# Antibody substitutions at a helix and loop of Cse60

A tyrosine on a helix stands out in this site on the Lactobacillus sporulation protein Cse60: both the heavy chain (HC) and light chain (LC) of the starting antibody Fv lie against it.

Target: MIKQTARNLKVETISAKTKEELTNQVNYFLENNPELVIQEIKYNTCASPCGSGEDMSVYVEYSALIIYLMS

Starting Fv: VH: QVQLQQSGPGLVKPSQTLSLTCGISGDSIITPHSTWNWLRQSPSRGLEWLGRTVAQPPKYNDYAVSMKSRITINPDTSRNQFSLQLNSVTPEDTAVYYCARIQVRYISGRFTLKDVWGRGTLVTVSS VL: QSVLTQPPSASGTPGQRVTISCSGSSSNIGLDELNWYQQVPGKPPKLLIYYWDYRASGVSDRFSGSKSGTSASLAISGLQSEDEADYYCEAPDSSLRGKVFGGGTKLTVL

In silico complex, binder last:
Amino acid sequence: MIKQTARNLKVETISAKTKEELTNQVNYFLENNPELVIQEIKYNTCASPCGSGEDMSVYVEYSALIIYLMS
Amino acid sequence: QVQLQQSGPGLVKPSQTLSLTCGISGDSIITPHSTWNWLRQSPSRGLEWLGRTVAQPPKYNDYAVSMKSRITINPDTSRNQFSLQLNSVTPEDTAVYYCARIQVRYISGRFTLKDVWGRGTLVTVSS
Amino acid sequence: QSVLTQPPSASGTPGQRVTISCSGSSSNIGLDELNWYQQVPGKPPKLLIYYWDYRASGVSDRFSGSKSGTSASLAISGLQSEDEADYYCEAPDSSLRGKVFGGGTKLTVL
Repeated sequence: MIKQTARNLKVETISAKTKEELTNQVNYFLENNPELVIQEIKYNTCASPCGSGEDMSVYVEYSALIIYLMS
Repeated sequence: QVQLQQSGPGLVKPSQTLSLTCGISGDSIITPHSTWNWLRQSPSRGLEWLGRTVAQPPKYNDYAVSMKSRITINPDTSRNQFSLQLNSVTPEDTAVYYCARIQVRYISGRFTLKDVWGRGTLVTVSS
Repeated sequence: QSVLTQPPSASGTPGQRVTISCSGSSSNIGLDELNWYQQVPGKPPKLLIYYWDYRASGVSDRFSGSKSGTSASLAISGLQSEDEADYYCEAPDSSLRGKVFGGGTKLTVL
């Protein structure tokens, strides 16, 4: 990561319900914003319970934090 | 309001270079999240994407593979315009040529796509 | 032949629902970046649907998109005479490394 002042950095957080969907959305952002200088992309996954009783399941969310330079 | 104004000759002889210019009013060519595109449309080939440029550093051009050996797209920030040059044209290059600004932003958890098109320029390649 | 396949024509009467199909492959439609354009004769194309089901700004909710595997559909409900136009699907193609369009569908409102 190239060191920068805070005023030059921007971040976007993209979230999706599947790993494949997140990949597609991040690629869509990158392909349509080729002028941005990407500093870092951070990946995170979280899971939480949902439903009740016999219908208990796990909700999973996949997220990417994209850190880039603005001019 | 953003407008794209196309200019250039409507008739080009085979083997010559087709040259068009797209002028931008109501916006700057260096506006973030924007790509500046050329497309064409003919009855026989339909709509085709030719390529795109960005004017902001780092410099970036992206061309359709089929056109890559013949095409050049150049931004001109001082004149707020971008150009298309297509070398070694044949009658199959006869088409209506369009320039377009495409913006894709991620706002409030959703993508937003906006397009602005020029009115089109018919270019005929004929002896 | 277009990389994306559309029927050359479609028709309906006012008030009906019409669908226009677009068939491709895993290298294009399978990547979610499918767009739909409307073109009224004599005018440039105008974006209707992007990222397979998002409506562009100012587009009526009568227009909707859907996708399954390598096929996509544009649906127009409550058909109106001003919907008579050509409709194109478009997607990036990883094999051709560029954007590809369908051959277009001419919609006639009877």

Numbering is sequential along each chain, and residues without an HC or LC prefix belong to the target. The tyrosine, Y28, shares its helix with N24, Q25, F29, E31 and N32, beside a strand bearing I14 and the loop containing N33, P34 and E35. All structures and effects on binding described here are computed predictions, not laboratory measurements.

## Trial 1

LC S94R, in CDR-L3, leaves predicted affinity essentially unchanged. Serine has no stable target contact, whereas arginine forms a salt bridge with E31, whose benefit may be offset by the cost of desolvating the charges. The starting Fv remains the working design.

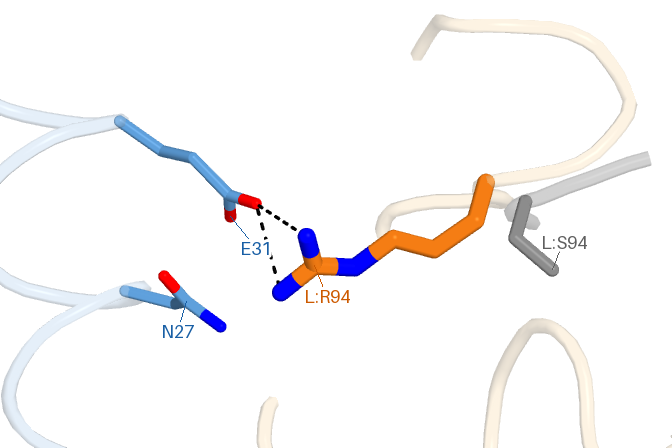
LC S94R near target N27 and E31, with the old side chain gray, the new one orange and target residues blue. Each close-up shows one of several predicted models, with close polar atoms joined by dashes; only those that persist from model to model count as bonds in the text.

## Trial 2

HC V104T, in CDR-H3, is expected to hurt binding greatly. Valine rests against Y28 and N32 and makes a backbone hydrogen bond to N33; the variant cannot be placed reliably. Threonine is similar in shape, which suggests that a hydroxyl is poorly tolerated here.

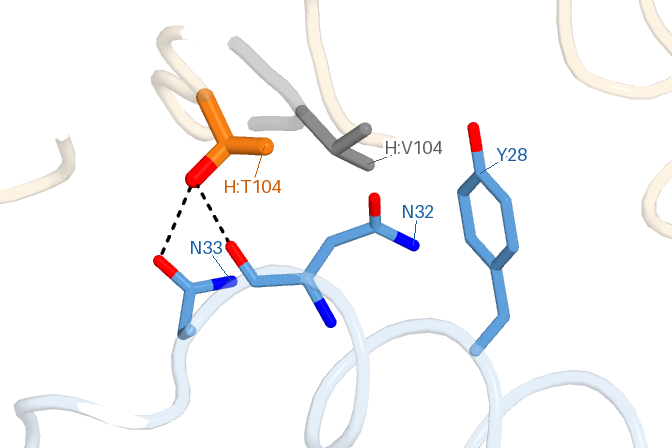
HC V104T with target Y28, N32 and N33.

## Trial 3

With HC R52F and HC Y60W in CDR-H2 and LC L31E in CDR-L1, predicted affinity decreases sharply. Originally, the arginine hydrogen-bonds to the E31 backbone, the tyrosine lies against P34 and the leucine grazes N24. The variant's binding mode is uncertain. Phenylalanine cannot supply arginine's hydrogen bond, but any of the substitutions could be responsible.

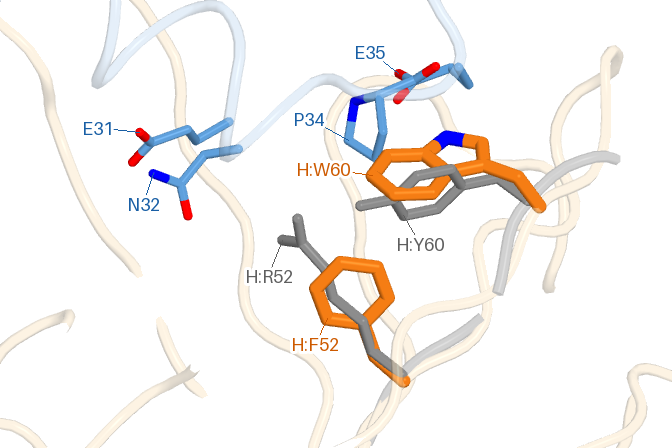
HC R52F and HC Y60W, overlaid on the earlier pose, with target E31, N32, P34 and E35.

## Trial 4

LC Y51F, in CDR-L2, produces a large decrease in predicted affinity. Tyrosine lies along Q25 and Y28, while the variant has no dependable placement. Only the hydroxyl is removed, implying a polar role that these packing contacts do not reveal.

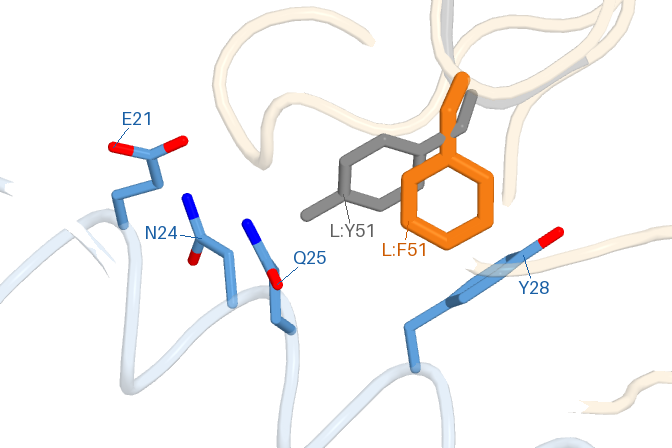
LC Y51F, overlaid on the earlier pose, with target E21, N24, Q25 and Y28.

## Trial 5

Together, HC P32E in CDR-H1, HC Q56K in CDR-H2 and LC P92Y in CDR-L3 are expected to help. Glutamate exchanges proline's packing against M70 for marginal contact with E35 and S71. Lysine keeps glutamine's hydrogen bond to S71 and leans on that residue instead of E35. Tyrosine reaches E31 from a position that had no lasting contact. The individual contributions cannot be separated, and all three enter the working design.

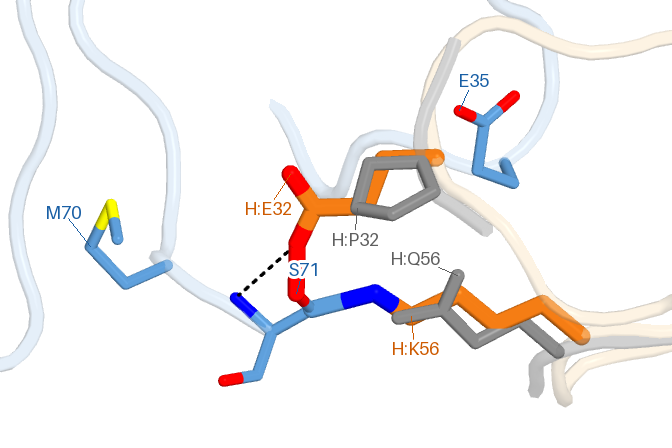
HC P32E and HC Q56K with target E35, M70 and S71.

## Trial 6

LC Y51N is expected to hurt substantially. The ring that meets Q25 and Y28 is removed, and no convincing complex emerges. A small polar side chain apparently cannot stand in for tyrosine, any more than the bare ring can.

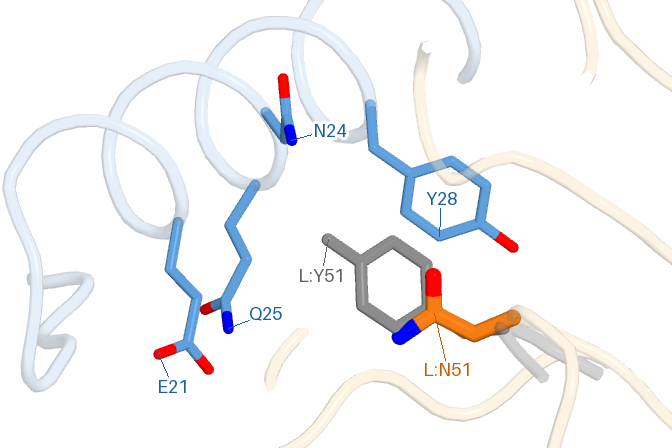
LC Y51N with target E21, N24, Q25 and Y28.

## Trial 7

For HC L113I, in CDR-H3, predicted affinity decreases steeply. Leucine only brushes Y28, and the variant's position is unresolved, so the contacts do not explain the loss. Branching nearer the backbone might disturb the loop's shape.

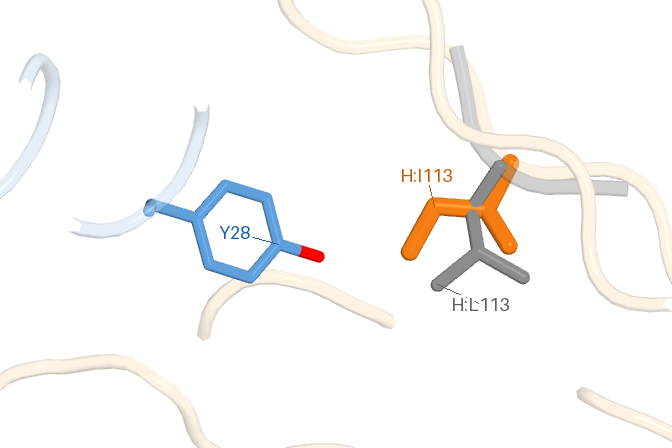
HC L113I beside target Y28.

## Trial 8

HC V54T, in CDR-H2, increases predicted affinity. In the working design valine contacts only E35, whereas threonine fits against both P34 and E35. Elsewhere, LC E33 gains a hydrogen bond to N32. A small polar side chain plausibly suits this partly charged loop, and the substitution is carried forward.

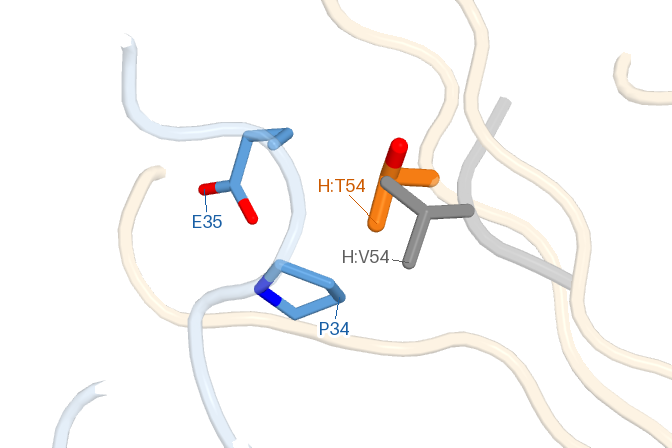
HC V54T with target P34 and E35.

## Trial 9

HC F111L, in CDR-H3, is expected to hurt considerably. Phenylalanine spans I14, Q25, Y28 and F29, of which leucine retains only Y28. Also lost are the HC R52 salt bridge to E31, LC D32 packing against N24 and the LC E33 hydrogen bond to N32. New HC H33 contacts with F29 and Y68 do not compensate, suggesting that the phenyl ring helps seat the whole Fv.

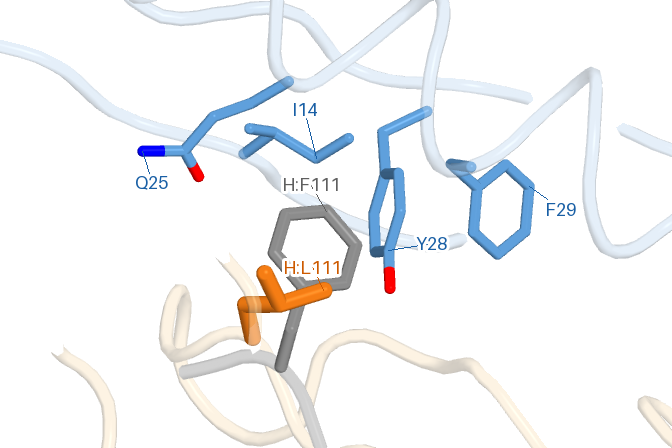
HC F111L with target I14, Q25, Y28 and F29.

## Trial 10

Combining HC K56R, LC Y51D and LC Y92L greatly decreases predicted affinity. Beforehand, HC K56 contacts S71, LC Y51 meets Q25 and Y28, and LC Y92 meets E31; afterwards, no trustworthy arrangement is found. Earlier trials make the loss of LC Y51 a likely contributor, though it is not isolated here.

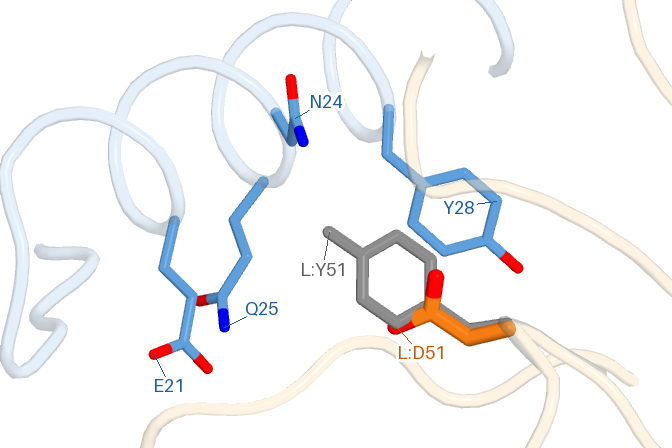
LC Y51D, overlaid on the earlier pose, with target E21, N24, Q25 and Y28.

## Trial 11

HC R52W and HC T54N, joined by HC Y106S in CDR-H3, are expected to hurt severely. They replace an arginine hydrogen-bonded and salt-bridged to E31, a threonine against P34 and E35, and a tyrosine covering T13 and I14. The variant lacks a well-defined pose. Lost charge pairing and reduced strand coverage are both plausible causes.

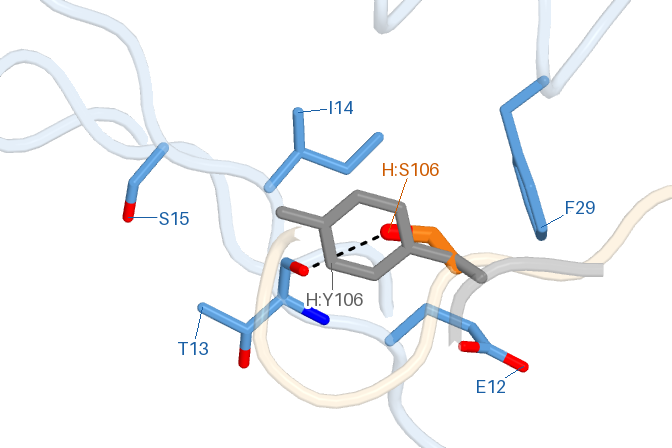
HC Y106S with target E12, T13, I14, S15 and F29.

## Trial 12

With HC Y106I, predicted affinity increases. Tyrosine covers T13 and I14, whereas isoleucine meets E12, I14 and F29. HC H33 also gains packing against F29 and Y68, while HC F111 gives up F29. A compact aliphatic side chain seems to suit the hydrophobic junction of strand and helix, and it joins the working design.

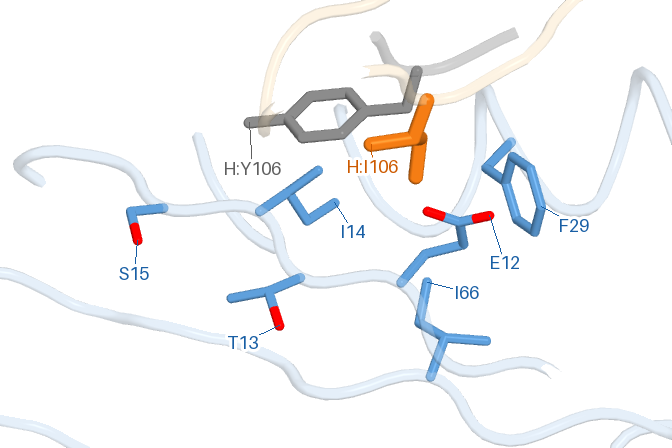
HC Y106I with target residues including E12, T13, I14, F29 and I66.

## Trial 13

HC Y60D, HC F111L and HC L113P together are expected to hurt. Aspartate keeps the contact with P34, leucine adds F29 to Q25 and Y28, and proline still skims Y28. The cost may lie elsewhere: LC D32 loses its hold on N24, and LC E33 leaves Y28. New packing of HC R52 against P34, LC Y50 against Y28 and LC Y51 against N24 does not restore the balance.

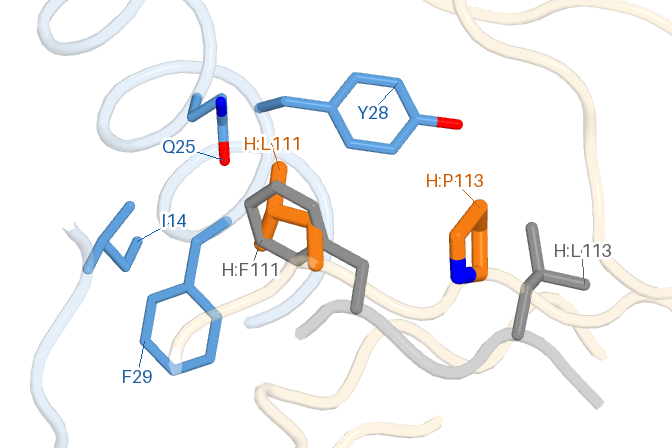
HC F111L and HC L113P with target I14, Q25, Y28 and F29.

## Trial 14

The CDR-H3 substitutions HC R105K, HC I106T and HC F111Y markedly decrease predicted affinity. The arginine has no persistent target contact, the isoleucine meets E12, I14 and F29, and the phenylalanine meets Q25 and Y28. The variant cannot be positioned with confidence. Hydroxyls on this largely hydrophobic surface may be costly, although no single substitution can be blamed.

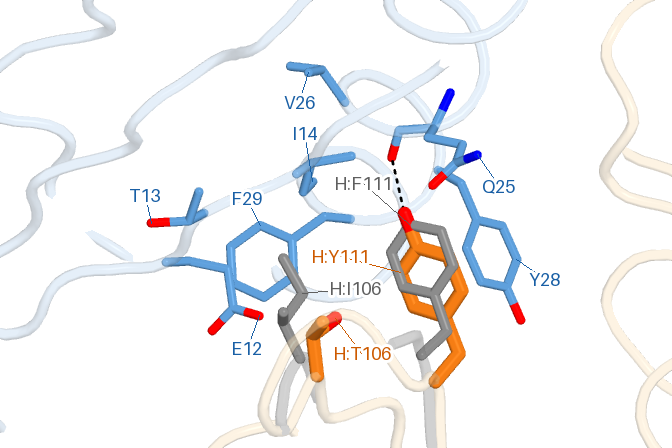
HC I106T and HC F111Y with target residues including E12, I14, Q25, Y28 and F29.

## Trial 15

LC D32N, in CDR-L1, is expected to hurt greatly. Aspartate sits against N24 and hydrogen-bonds to it, whereas asparagine holds no consistent contact. LC E33 also loses its hydrogen bond to N32, although HC F111 regains F29. The carboxylate is probably a better acceptor for the N24 amide, and aspartate is retained.

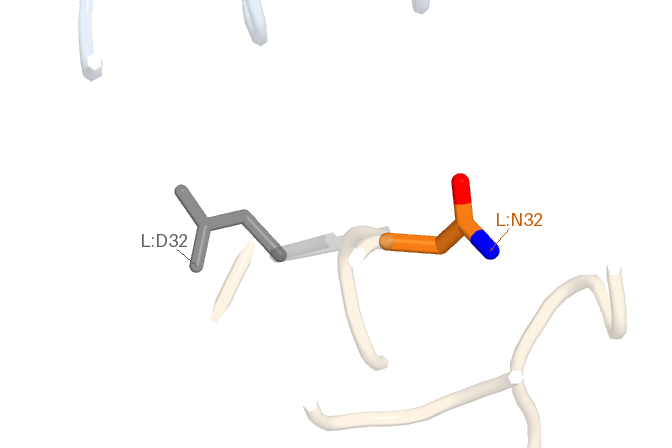
LC D32N, with the previous binder overlaid on the new pose and no target residue near enough to show.

## The final design and the target's preferences

The best design comes from trial 12 and carries HC P32E, HC T54 in place of valine, HC Q56K, HC Y106I and LC P92Y. Its predicted affinity is far higher than that of the starting Fv, and its interface is modelled with moderate confidence.

Final Fv: VH: QVQLQQSGPGLVKPSQTLSLTCGISGDSIITEHSTWNWLRQSPSRGLEWLGRTTAKPPKYNDYAVSMKSRITINPDTSRNQFSLQLNSVTPEDTAVYYCARIQVRIISGRFTLKDVWGRGTLVTVSS VL: QSVLTQPPSASGTPGQRVTISCSGSSSNIGLDELNWYQQVPGKPPKLLIYYWDYRASGVSDRFSGSKSGTSASLAISGLQSEDEADYYCEAYDSSLRGKVFGGGTKLTVL

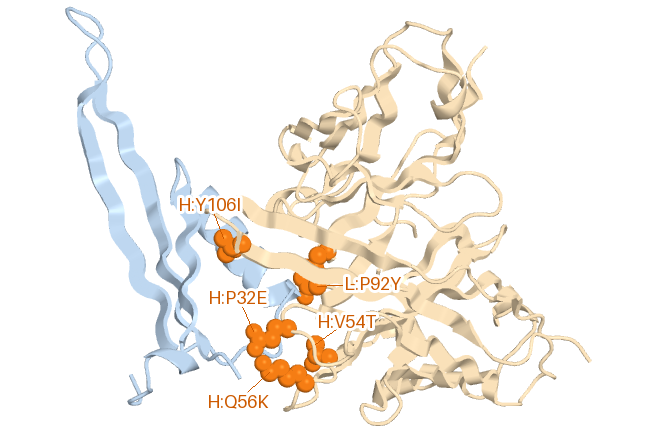
The whole final complex, with the target pale blue, the binder pale orange and side chains that differ from the start as orange spheres.

The predictions favor nonpolar side chains on the helix and adjoining strand: valine at HC 104 and phenylalanine at HC 111 around Y28, and isoleucine at HC 106 against I14 and F29. At LC 51 they favor tyrosine, which in the final model combines packing with a hydrogen bond to the Q25 backbone.

Around this core they favor polar partners: LC D32 for N24, HC R52 and LC Y92 for E31, and HC T54 for P34 and E35. HC H33, never varied, hydrogen-bonds to N33 and Y68, while HC E32 and HC K56 hydrogen-bond to S71. Support for HC E32, HC R52, HC K56 and LC Y92 comes only from combined substitutions.

The predictions disfavor adding a hydroxyl at HC 104, shrinking HC F111 to leucine, replacing LC Y51, neutralizing LC D32 and exchanging HC L113 for isoleucine. Near Y28, even conservative substitutions can carry a large predicted cost.